The target is a pyrroline-5-carboxylate reductase dimerisation domain-containing protein from Micropruina glycogenica.

Target sequence: MAEVSRGIPAVSVANRAGLTPVFPPGGAADELFDRLGSTLPVASEQVLDATSVASATVAVYFAYLTAISDWVTAQGLPPEHPRRLVGAVFTGVNADLAEPAGFDELARHHATPGGQNERLLAGVRAAGVYDSIARELDRLLKA

Starting minibinder sequence: MSDKLVVFYENGQFYVIFPGVEIEANSLLQLIAILKALSDITDDPNLKKKFDESLKQVEELEKKYLESDDEDNEELFRDFFEKLEKLNNQ

In silico complex, binder last:
Amino acid sequence: MAEVSRGIPAVSVANRAGLTPVFPPGGAADELFDRLGSTLPVASEQVLDATSVASATVAVYFAYLTAISDWVTAQGLPPEHPRRLVGAVFTGVNADLAEPAGFDELARHHATPGGQNERLLAGVRAAGVYDSIARELDRLLKA
Amino acid sequence: MSDKLVVFYENGQFYVIFPGVEIEANSLLQLIAILKALSDITDDPNLKKKFDESLKQVEELEKKYLESDDEDNEELFRDFFEKLEKLNNQ
Repeated sequence: MAEVSRGIPAVSVANRAGLTPVFPPGGAADELFDRLGSTLPVASEQVLDATSVASATVAVYFAYLTAISDWVTAQGLPPEHPRRLVGAVFTGVNADLAEPAGFDELARHHATPGGQNERLLAGVRAAGVYDSIARELDRLLKA
Repeated sequence: MSDKLVVFYENGQFYVIFPGVEIEANSLLQLIAILKALSDITDDPNLKKKFDESLKQVEELEKKYLESDDEDNEELFRDFFEKLEKLNNQ
């Protein structure tokens, strides 16, 4: 009788590019998800649940893009242009997600001392935006 | 039992269960991607057929969901997946 393993595959499995958390490792799920990319064995149900919570951030990501697009619209661009502009900006850096560098390092690579990137990030961080995200993730995990 | 597939919705999450594997997804897009991937790589023709039929049905649900108000989507999903479970158990 085969042991049951849980997996939380992302949409990228459709292109055989998934990294799928699994628990417990060593079962049928490993073989399956290695064919759809690779597996990420985790140590416990609790850790697996955390990876599920982390994957639930996609809607927040698009809401973030919406906030930027709405702001650009308010500056006077016709509404179809801000959507295209914001899409192009983030599509243009998408390849950086495949780099092994940490996300903090990538943020620094896209900034200059005293530049707009640095100043905006500092302001958003000081406003507690990233702390708030962490608290909401904790709330989902405890639910 | 070796080719049994269960696709269901519970507590805002989607689940795909077949021998040895339990999968959790948190969106219809994720569920669709999962079913496509599973259909593409499975060697079991009975499971492949069930993945394909489930995929077709979930794609129709996604269309209805994207066209609907946000009102009563829980009931829409619950009713749909109850019907899908019956289809897959035949």

All structures and all shifts in binding described here come from computation, not experiment.

The first candidate carries Ile23→Gln + Asn26→Tyr + Asp40→Trp + Ile41→Gln. By the model, it is far less likely to bind than the starting design, which remains the reference. In that reference, binder Ile23 rests against the target's Pro9 and Phe33, and Ile41 against its Leu32, Arg35 and Leu36. Binder Asn26 hydrogen-bonds to target Ser55, and Asp40 forms a salt bridge with target Arg16. The candidate cannot be placed reliably, but turning two hydrophobic anchors polar while removing a salt bridge is plausibly costly.

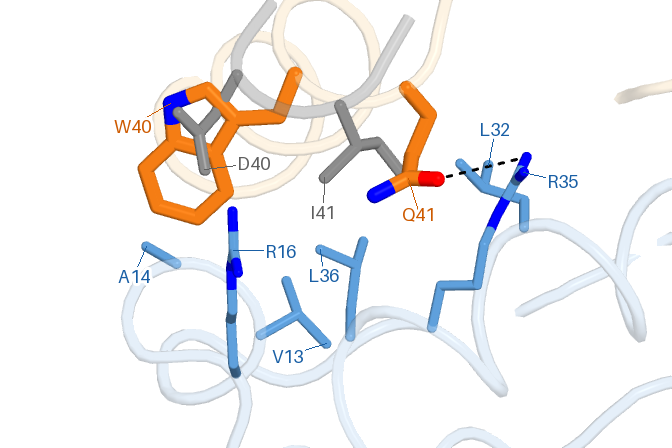
Ile41→Gln and Asp40→Trp near target Arg16, Leu32, Arg35 and Leu36, with old side chains gray, new ones orange and target residues blue. Dashes in these pictures mark polar contacts in a single prediction; the description keeps to bonds found in a majority of the models.

Phe18→Leu + Val21→His + Ile34→Phe + Ile41→Lys leaves the binder much less likely to bind in the model, again with no dependable placement. In the reference, binder residues 18, 21 and 41 all meet the target's Leu32, while Ile34 meets its Pro9. Histidine and lysine probably suit this greasy surface poorly.

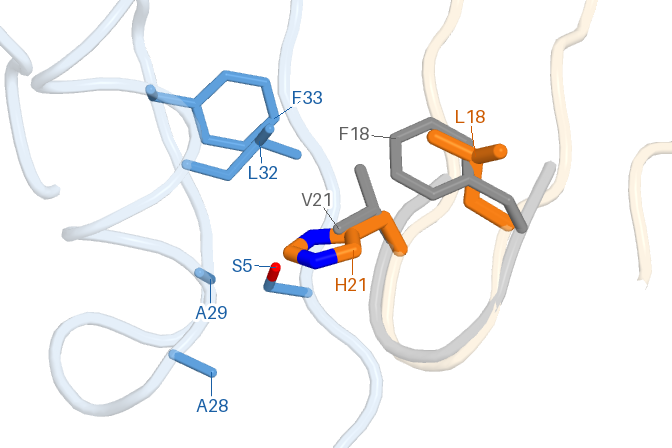
Val21→His and Phe18→Leu near target Ala28, Ala29, Leu32 and Phe33.

With Phe18→Leu + Glu24→Leu + Leu29→Phe + Leu38→Tyr, the predicted chance of binding falls. Leucine at binder position 24, on a strand, keeps the backbone hydrogen bond to target Gly7 but gives up the salt bridge to Arg6 and the hydrogen bond to Ser52. The binder's Phe29 engages target Val11 more fully, and its Tyr38 reaches target Phe33 and Leu36. However, binder Leu18 and Ile41 slip from target Leu32, and Asn26 loses target Ser55. The added bulk apparently does not repay these losses.

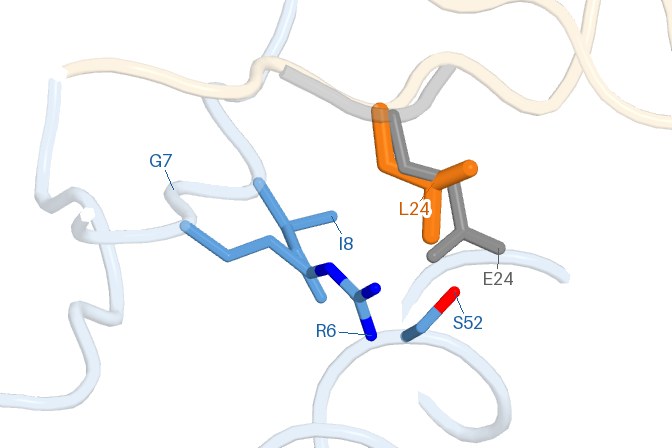
Glu24→Leu beside target Arg6, Gly7, Ile8 and Ser52.

The model also rates Glu22→Lys + Ile23→Val + Glu24→Arg + Ala37→Gln as less likely to bind. Binder Arg24 gains a salt bridge with target Asp49, and Gln37 bonds to the backbone of target Val13. Yet the backbone hydrogen bonds from binder residues 20, 22 and 24 to the target's Ser5 and Gly7 disappear, and the shorter Val23 loses target Pro9. Those bonds pair the binder's strand with the target's, and the new contacts seem a poor exchange for them.

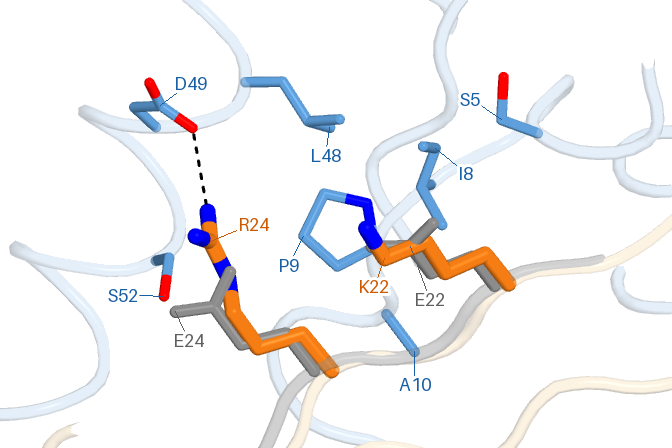
Glu24→Arg and Glu22→Lys near target Ser5, Ile8, Asp49 and Ser52.

Ala33→His + Asp40→Asn + Ile41→Ala, all in the binder's first helix, lowers the modelled likelihood of binding. His33 adds contact with target Ala14, but the neutral Asn40 only grazes target Arg16. Ala41 keeps its backbone bond to target Arg35 and its contact with Leu36, while no longer covering Leu32. A lost charge pair and thinner hydrophobic cover could each contribute.

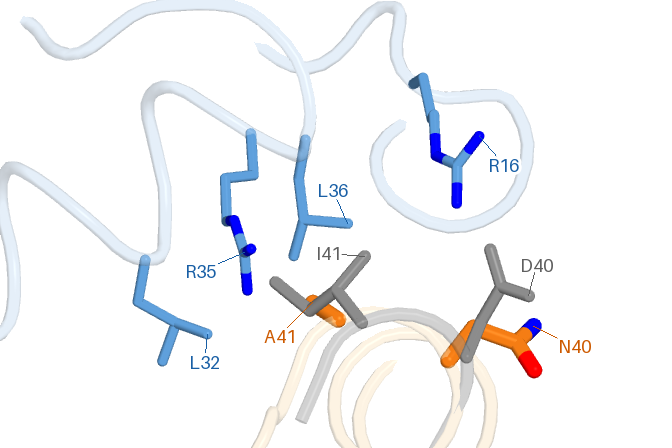
Ile41→Ala and Asp40→Asn near target Arg16, Leu32, Arg35 and Leu36.

Next comes Val21→Arg + Ala37→Gly + Asp40→Glu + Ile41→Thr, which the model finds far less likely to bind. No trustworthy complex emerges, so only the old contacts offer clues. Arginine puts a charge where binder Val21 lay against the target's Ala28 and Leu32, and threonine makes position 41 smaller and more polar. The four effects cannot be separated.

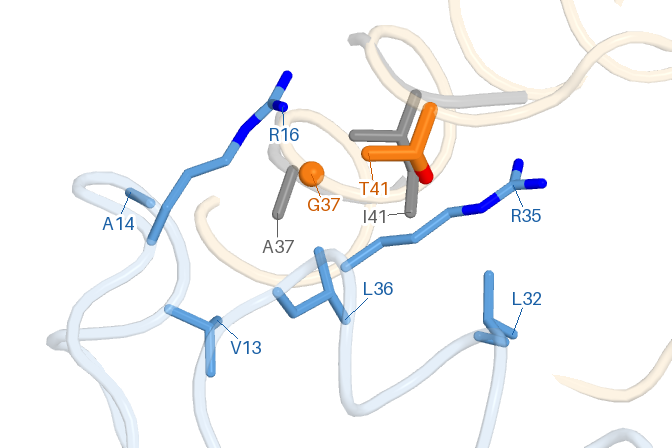
Ile41→Thr and Ala37→Gly near target Val13, Ala14, Leu32 and Leu36.

For Glu22→Trp + Ala37→Val + Asp40→Phe, binding is predicted to be much less likely, and the binder's position is again uncertain. Every replacement is larger than the original. Phenylalanine cannot form the salt bridge to target Arg16, and valine may crowd the spot where binder Ala37 fits against target Val13 and Leu36.

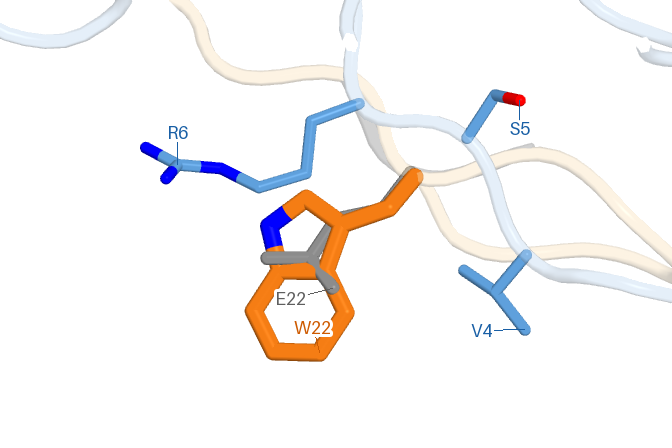
Glu22→Trp beside target Val4, Ser5 and Arg6.

Ala37→Val + Ile41→Leu + Asp43→Phe makes binding far less likely, by the model. Binder Val37 adds contact with target Ala14, and Glu22 gains a salt bridge to target Arg6. Binder Leu41 meets the same side chains as isoleucine did but loses the backbone bond to target Arg35, which Phe43, like the aspartate before it, only brushes. These contacts hardly explain so large a drop, though valine's branched side chain may sit badly in the helix.

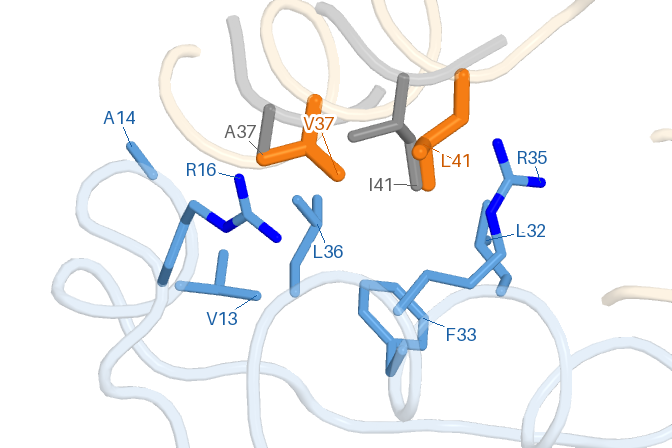
Ile41→Leu and Ala37→Val near target Val13, Ala14, Arg35 and Leu36.

The candidate with Glu22→Leu + Gln30→Val is more likely to bind, by the model, and becomes the reference. Binder Leu22 preserves the backbone bonds to target Ser5 and Gly7 and still lies along Arg6. Val30 trades a hydrogen bond to the backbone of target Pro9 for nonpolar contact with Pro9 and Ala10. Binder Ile34 also reaches target Phe33, although Phe18 loses target Leu32 and Glu24 loses target Ser52. More hydrophobic contact around an intact strand pairing may explain the gain.

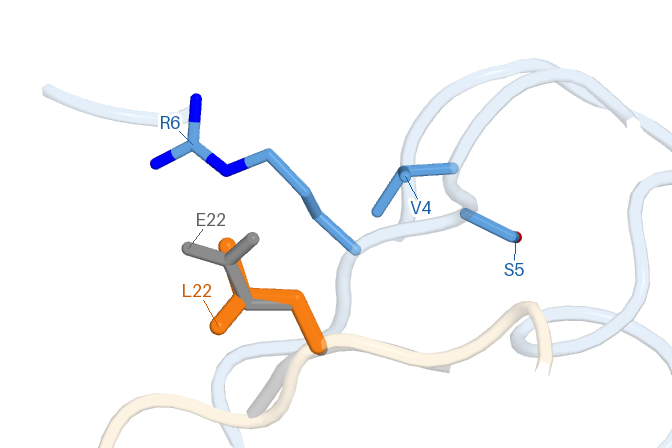
Glu22→Leu beside target Val4, Ser5 and Arg6.

Against this new reference, Leu22→Pro + Leu29→Ile is less likely to bind in the model. Proline has no backbone amide hydrogen to donate, and binder position 22 loses its bond to target Ser5 while keeping the one to Gly7. Binder Ile29 settles against target Val11, but neighbouring Val30 leaves target Pro9 and Ala10. Weakened strand pairing is a reasonable suspect.

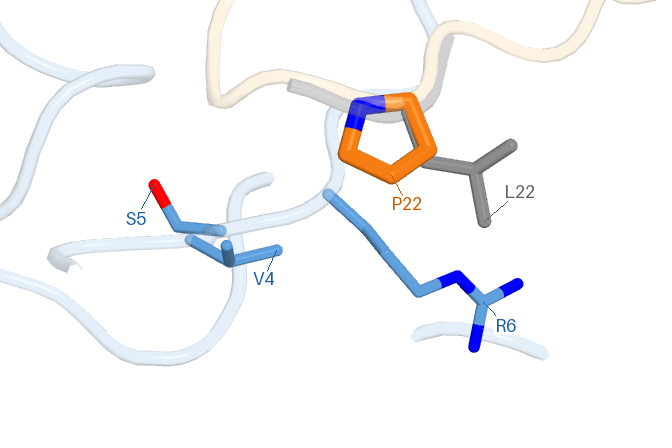
Leu22→Pro beside target Val4, Ser5 and Arg6.

Glu24→Gln + Ala37→Gly + Phe51→Leu raises the predicted chance of binding, and all three changes are carried forward. Binder Glu24 paired with target Arg6 but also sat near the like-charged Asp49. Neutral glutamine hydrogen-bonds to Arg6, keeps the backbone bond to Gly7 and adds contact with Ile8, presumably without the repulsion. Gly37 makes only light contact, perhaps letting the helix settle differently, since binder Lys36 now reaches target Ala14. Binder Leu51 has no consistent contact with the target.

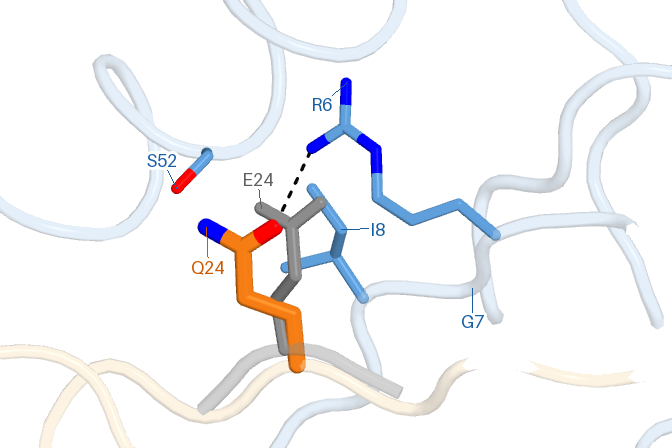
Glu24→Gln beside target Arg6, Gly7, Ile8 and Ser52.

With Val21→Ile + Val30→Ile + Asp40→Ser + Asp69→Lys, the model judges binding more likely, so this candidate takes over as the reference. Binder Ile21 brings a larger hydrophobic group to the same target residues, Ala28, Ala29 and Leu32. Ser40 replaces the salt bridge to target Arg16 with hydrogen bonding that also involves the backbone, so a negative charge is evidently not essential here. Binder Ile30 touches the target only lightly, Leu29 gains target Val11, and Lys69 makes no steady contact. No single change can be given the credit.

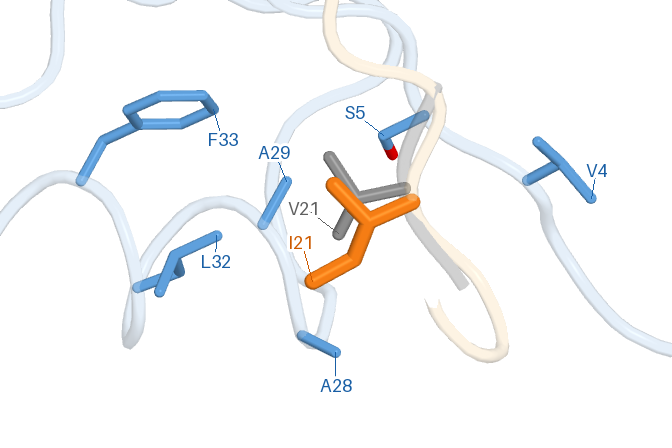
Val21→Ile near target Ala28, Ala29, Leu32 and Phe33.

Met1→Leu + Gly20→Ala yields a design that is much less likely to bind, according to the model. Binder Leu1 makes fuller contact with target Leu32, and Ala20 retains the backbone bond to target Ser5, though Leu29 loses target Val11. The contacts do not account for the size of the fall. One possibility is that the binder's loop needs a backbone shape that glycine adopts most easily.

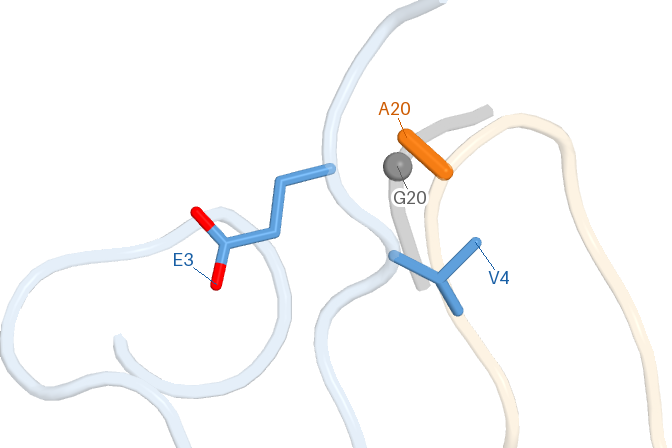
Gly20→Ala near target Glu3 and Val4.

After Gly37→Trp + Asp43→Glu, the modelled likelihood of binding drops sharply. Glycine lay lightly over target Val13, Ala14 and Leu36, whereas tryptophan extends to Arg16, Arg35 and Leu36. Meanwhile binder Leu29 and Ala33 lose target Val11, and Lys36 loses target Ala14. Since binder position 43 has no steady contact in either form, the likelier cause is the large ring pushing the helix off its seat.

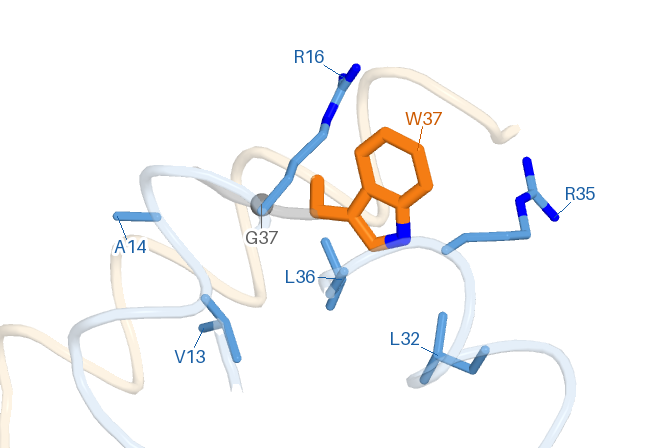
Gly37→Trp among target Val13, Ala14, Arg16, Arg35 and Leu36.

The model considers Gly20→Val + Gln24→Phe far less likely to bind. Both binder positions keep their backbone bonds, and Phe24 still lies against target Ile8, but it cannot make glutamine's hydrogen bond to target Arg6. Valine may also strain the loop at position 20, a cost that contacts alone would not reveal.

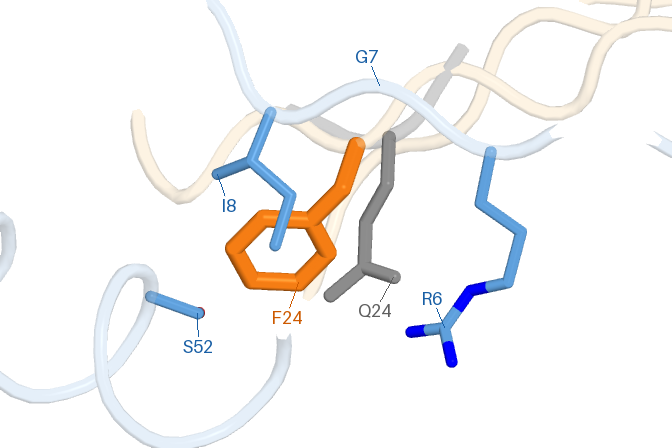
Gln24→Phe beside target Arg6, Gly7, Ile8 and Ser52.

Leu29→Phe + Ala33→Tyr + Gly37→Leu enlarges one face of the binder's first helix, and binding becomes much less likely in the model. Phe29 stays on target Val11, Tyr33 shifts from target Val11 toward Val13, and Leu37 meets target Leu32 and Leu36. Further along, binder Lys36 loses target Ala14, and Ser40 loses its hydrogen bonding to target Arg16. The extra bulk seems to hold the helix away from the target.

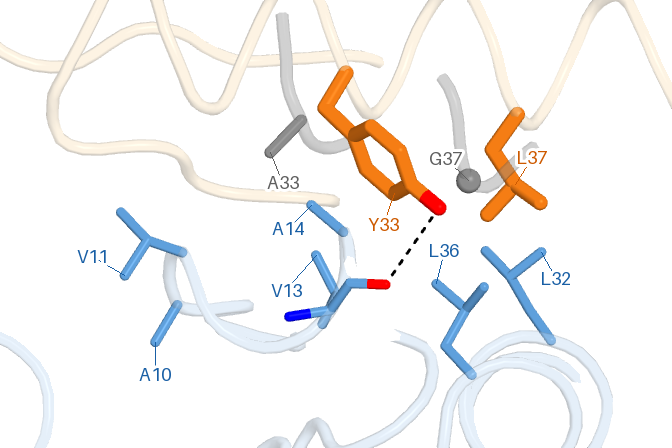
Ala33→Tyr and Gly37→Leu near target Val11, Val13, Ala14, Leu32 and Leu36.

Gly20→Tyr + Gln24→Ala is, by the model, far less likely to bind. Binder Tyr20 loses the backbone bond to target Ser5 and merely skims the surface. Ala24 keeps its backbone bond to target Gly7 but is too short to engage Arg6 or Ile8. Both ends of the paired stretch appear to suffer.

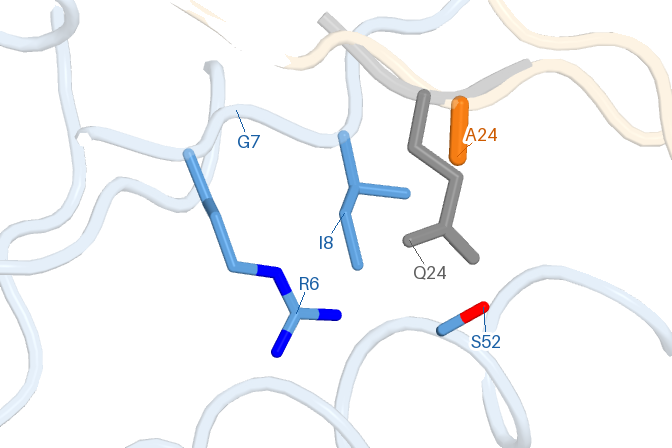
Gln24→Ala beside target Arg6, Gly7, Ile8 and Ser52.

The best design overall is the standing reference, which differs from the start by Val21→Ile + Glu22→Leu + Glu24→Gln + Gln30→Ile + Ala37→Gly + Asp40→Ser + Phe51→Leu + Asp69→Lys. The model places it confidently and finds it far more likely to bind than the starting design.

Final sequence: MSDKLVVFYENGQFYVIFPGILIQANSLLILIAILKGLSSITDDPNLKKKLDESLKQVEELEKKYLESKDEDNEELFRDFFEKLEKLNNQ

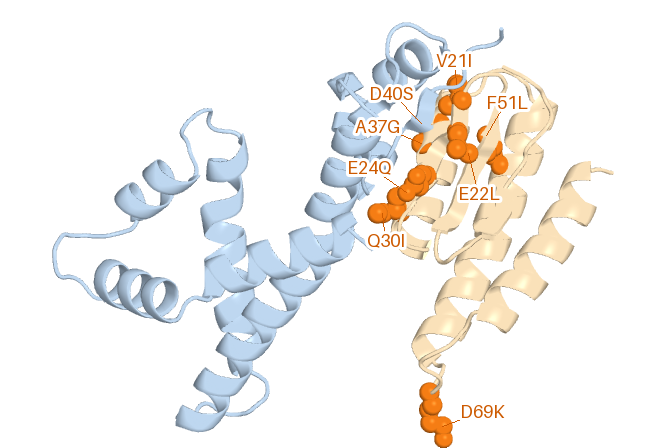
The whole final complex, with the target pale blue, the binder pale orange and side chains that differ from the start as orange spheres.

The predictions favor a binder that pairs its backbone with the target's Ser5 and Gly7 through positions 20, 22 and 24. Glycine is preferred at 20, where every replacement accompanies a large drop. Leucine suits 22, and neutral glutamine at 24 can bond to target Arg6 without bringing a like charge near Asp49. Binder Asn26 adds hydrogen bonds to target Ser52 and Ser55.

They also favor aliphatic side chains over the target's hydrophobic surface: Ile21 and Leu38 at target Leu32, Ile23 at Pro9 and Phe33, Ile34 at Pro9, Leu29 at Val11, and Ile41 at Arg35 and Leu36. Binder positions 33 and 37, which face the target's Val11 to Ala14, do best small, and serine at 40 provides a compact partner for target Arg16.

The model disfavors designs with proline in the paired strand, polar or charged residues at 21, 23 or 41, or bulk at 33, 37 or 40. Because every candidate combines several changes, these single-position preferences remain inferences. Together they suggest preserving the strand pairing and a close-fitting helix before adding larger side chains.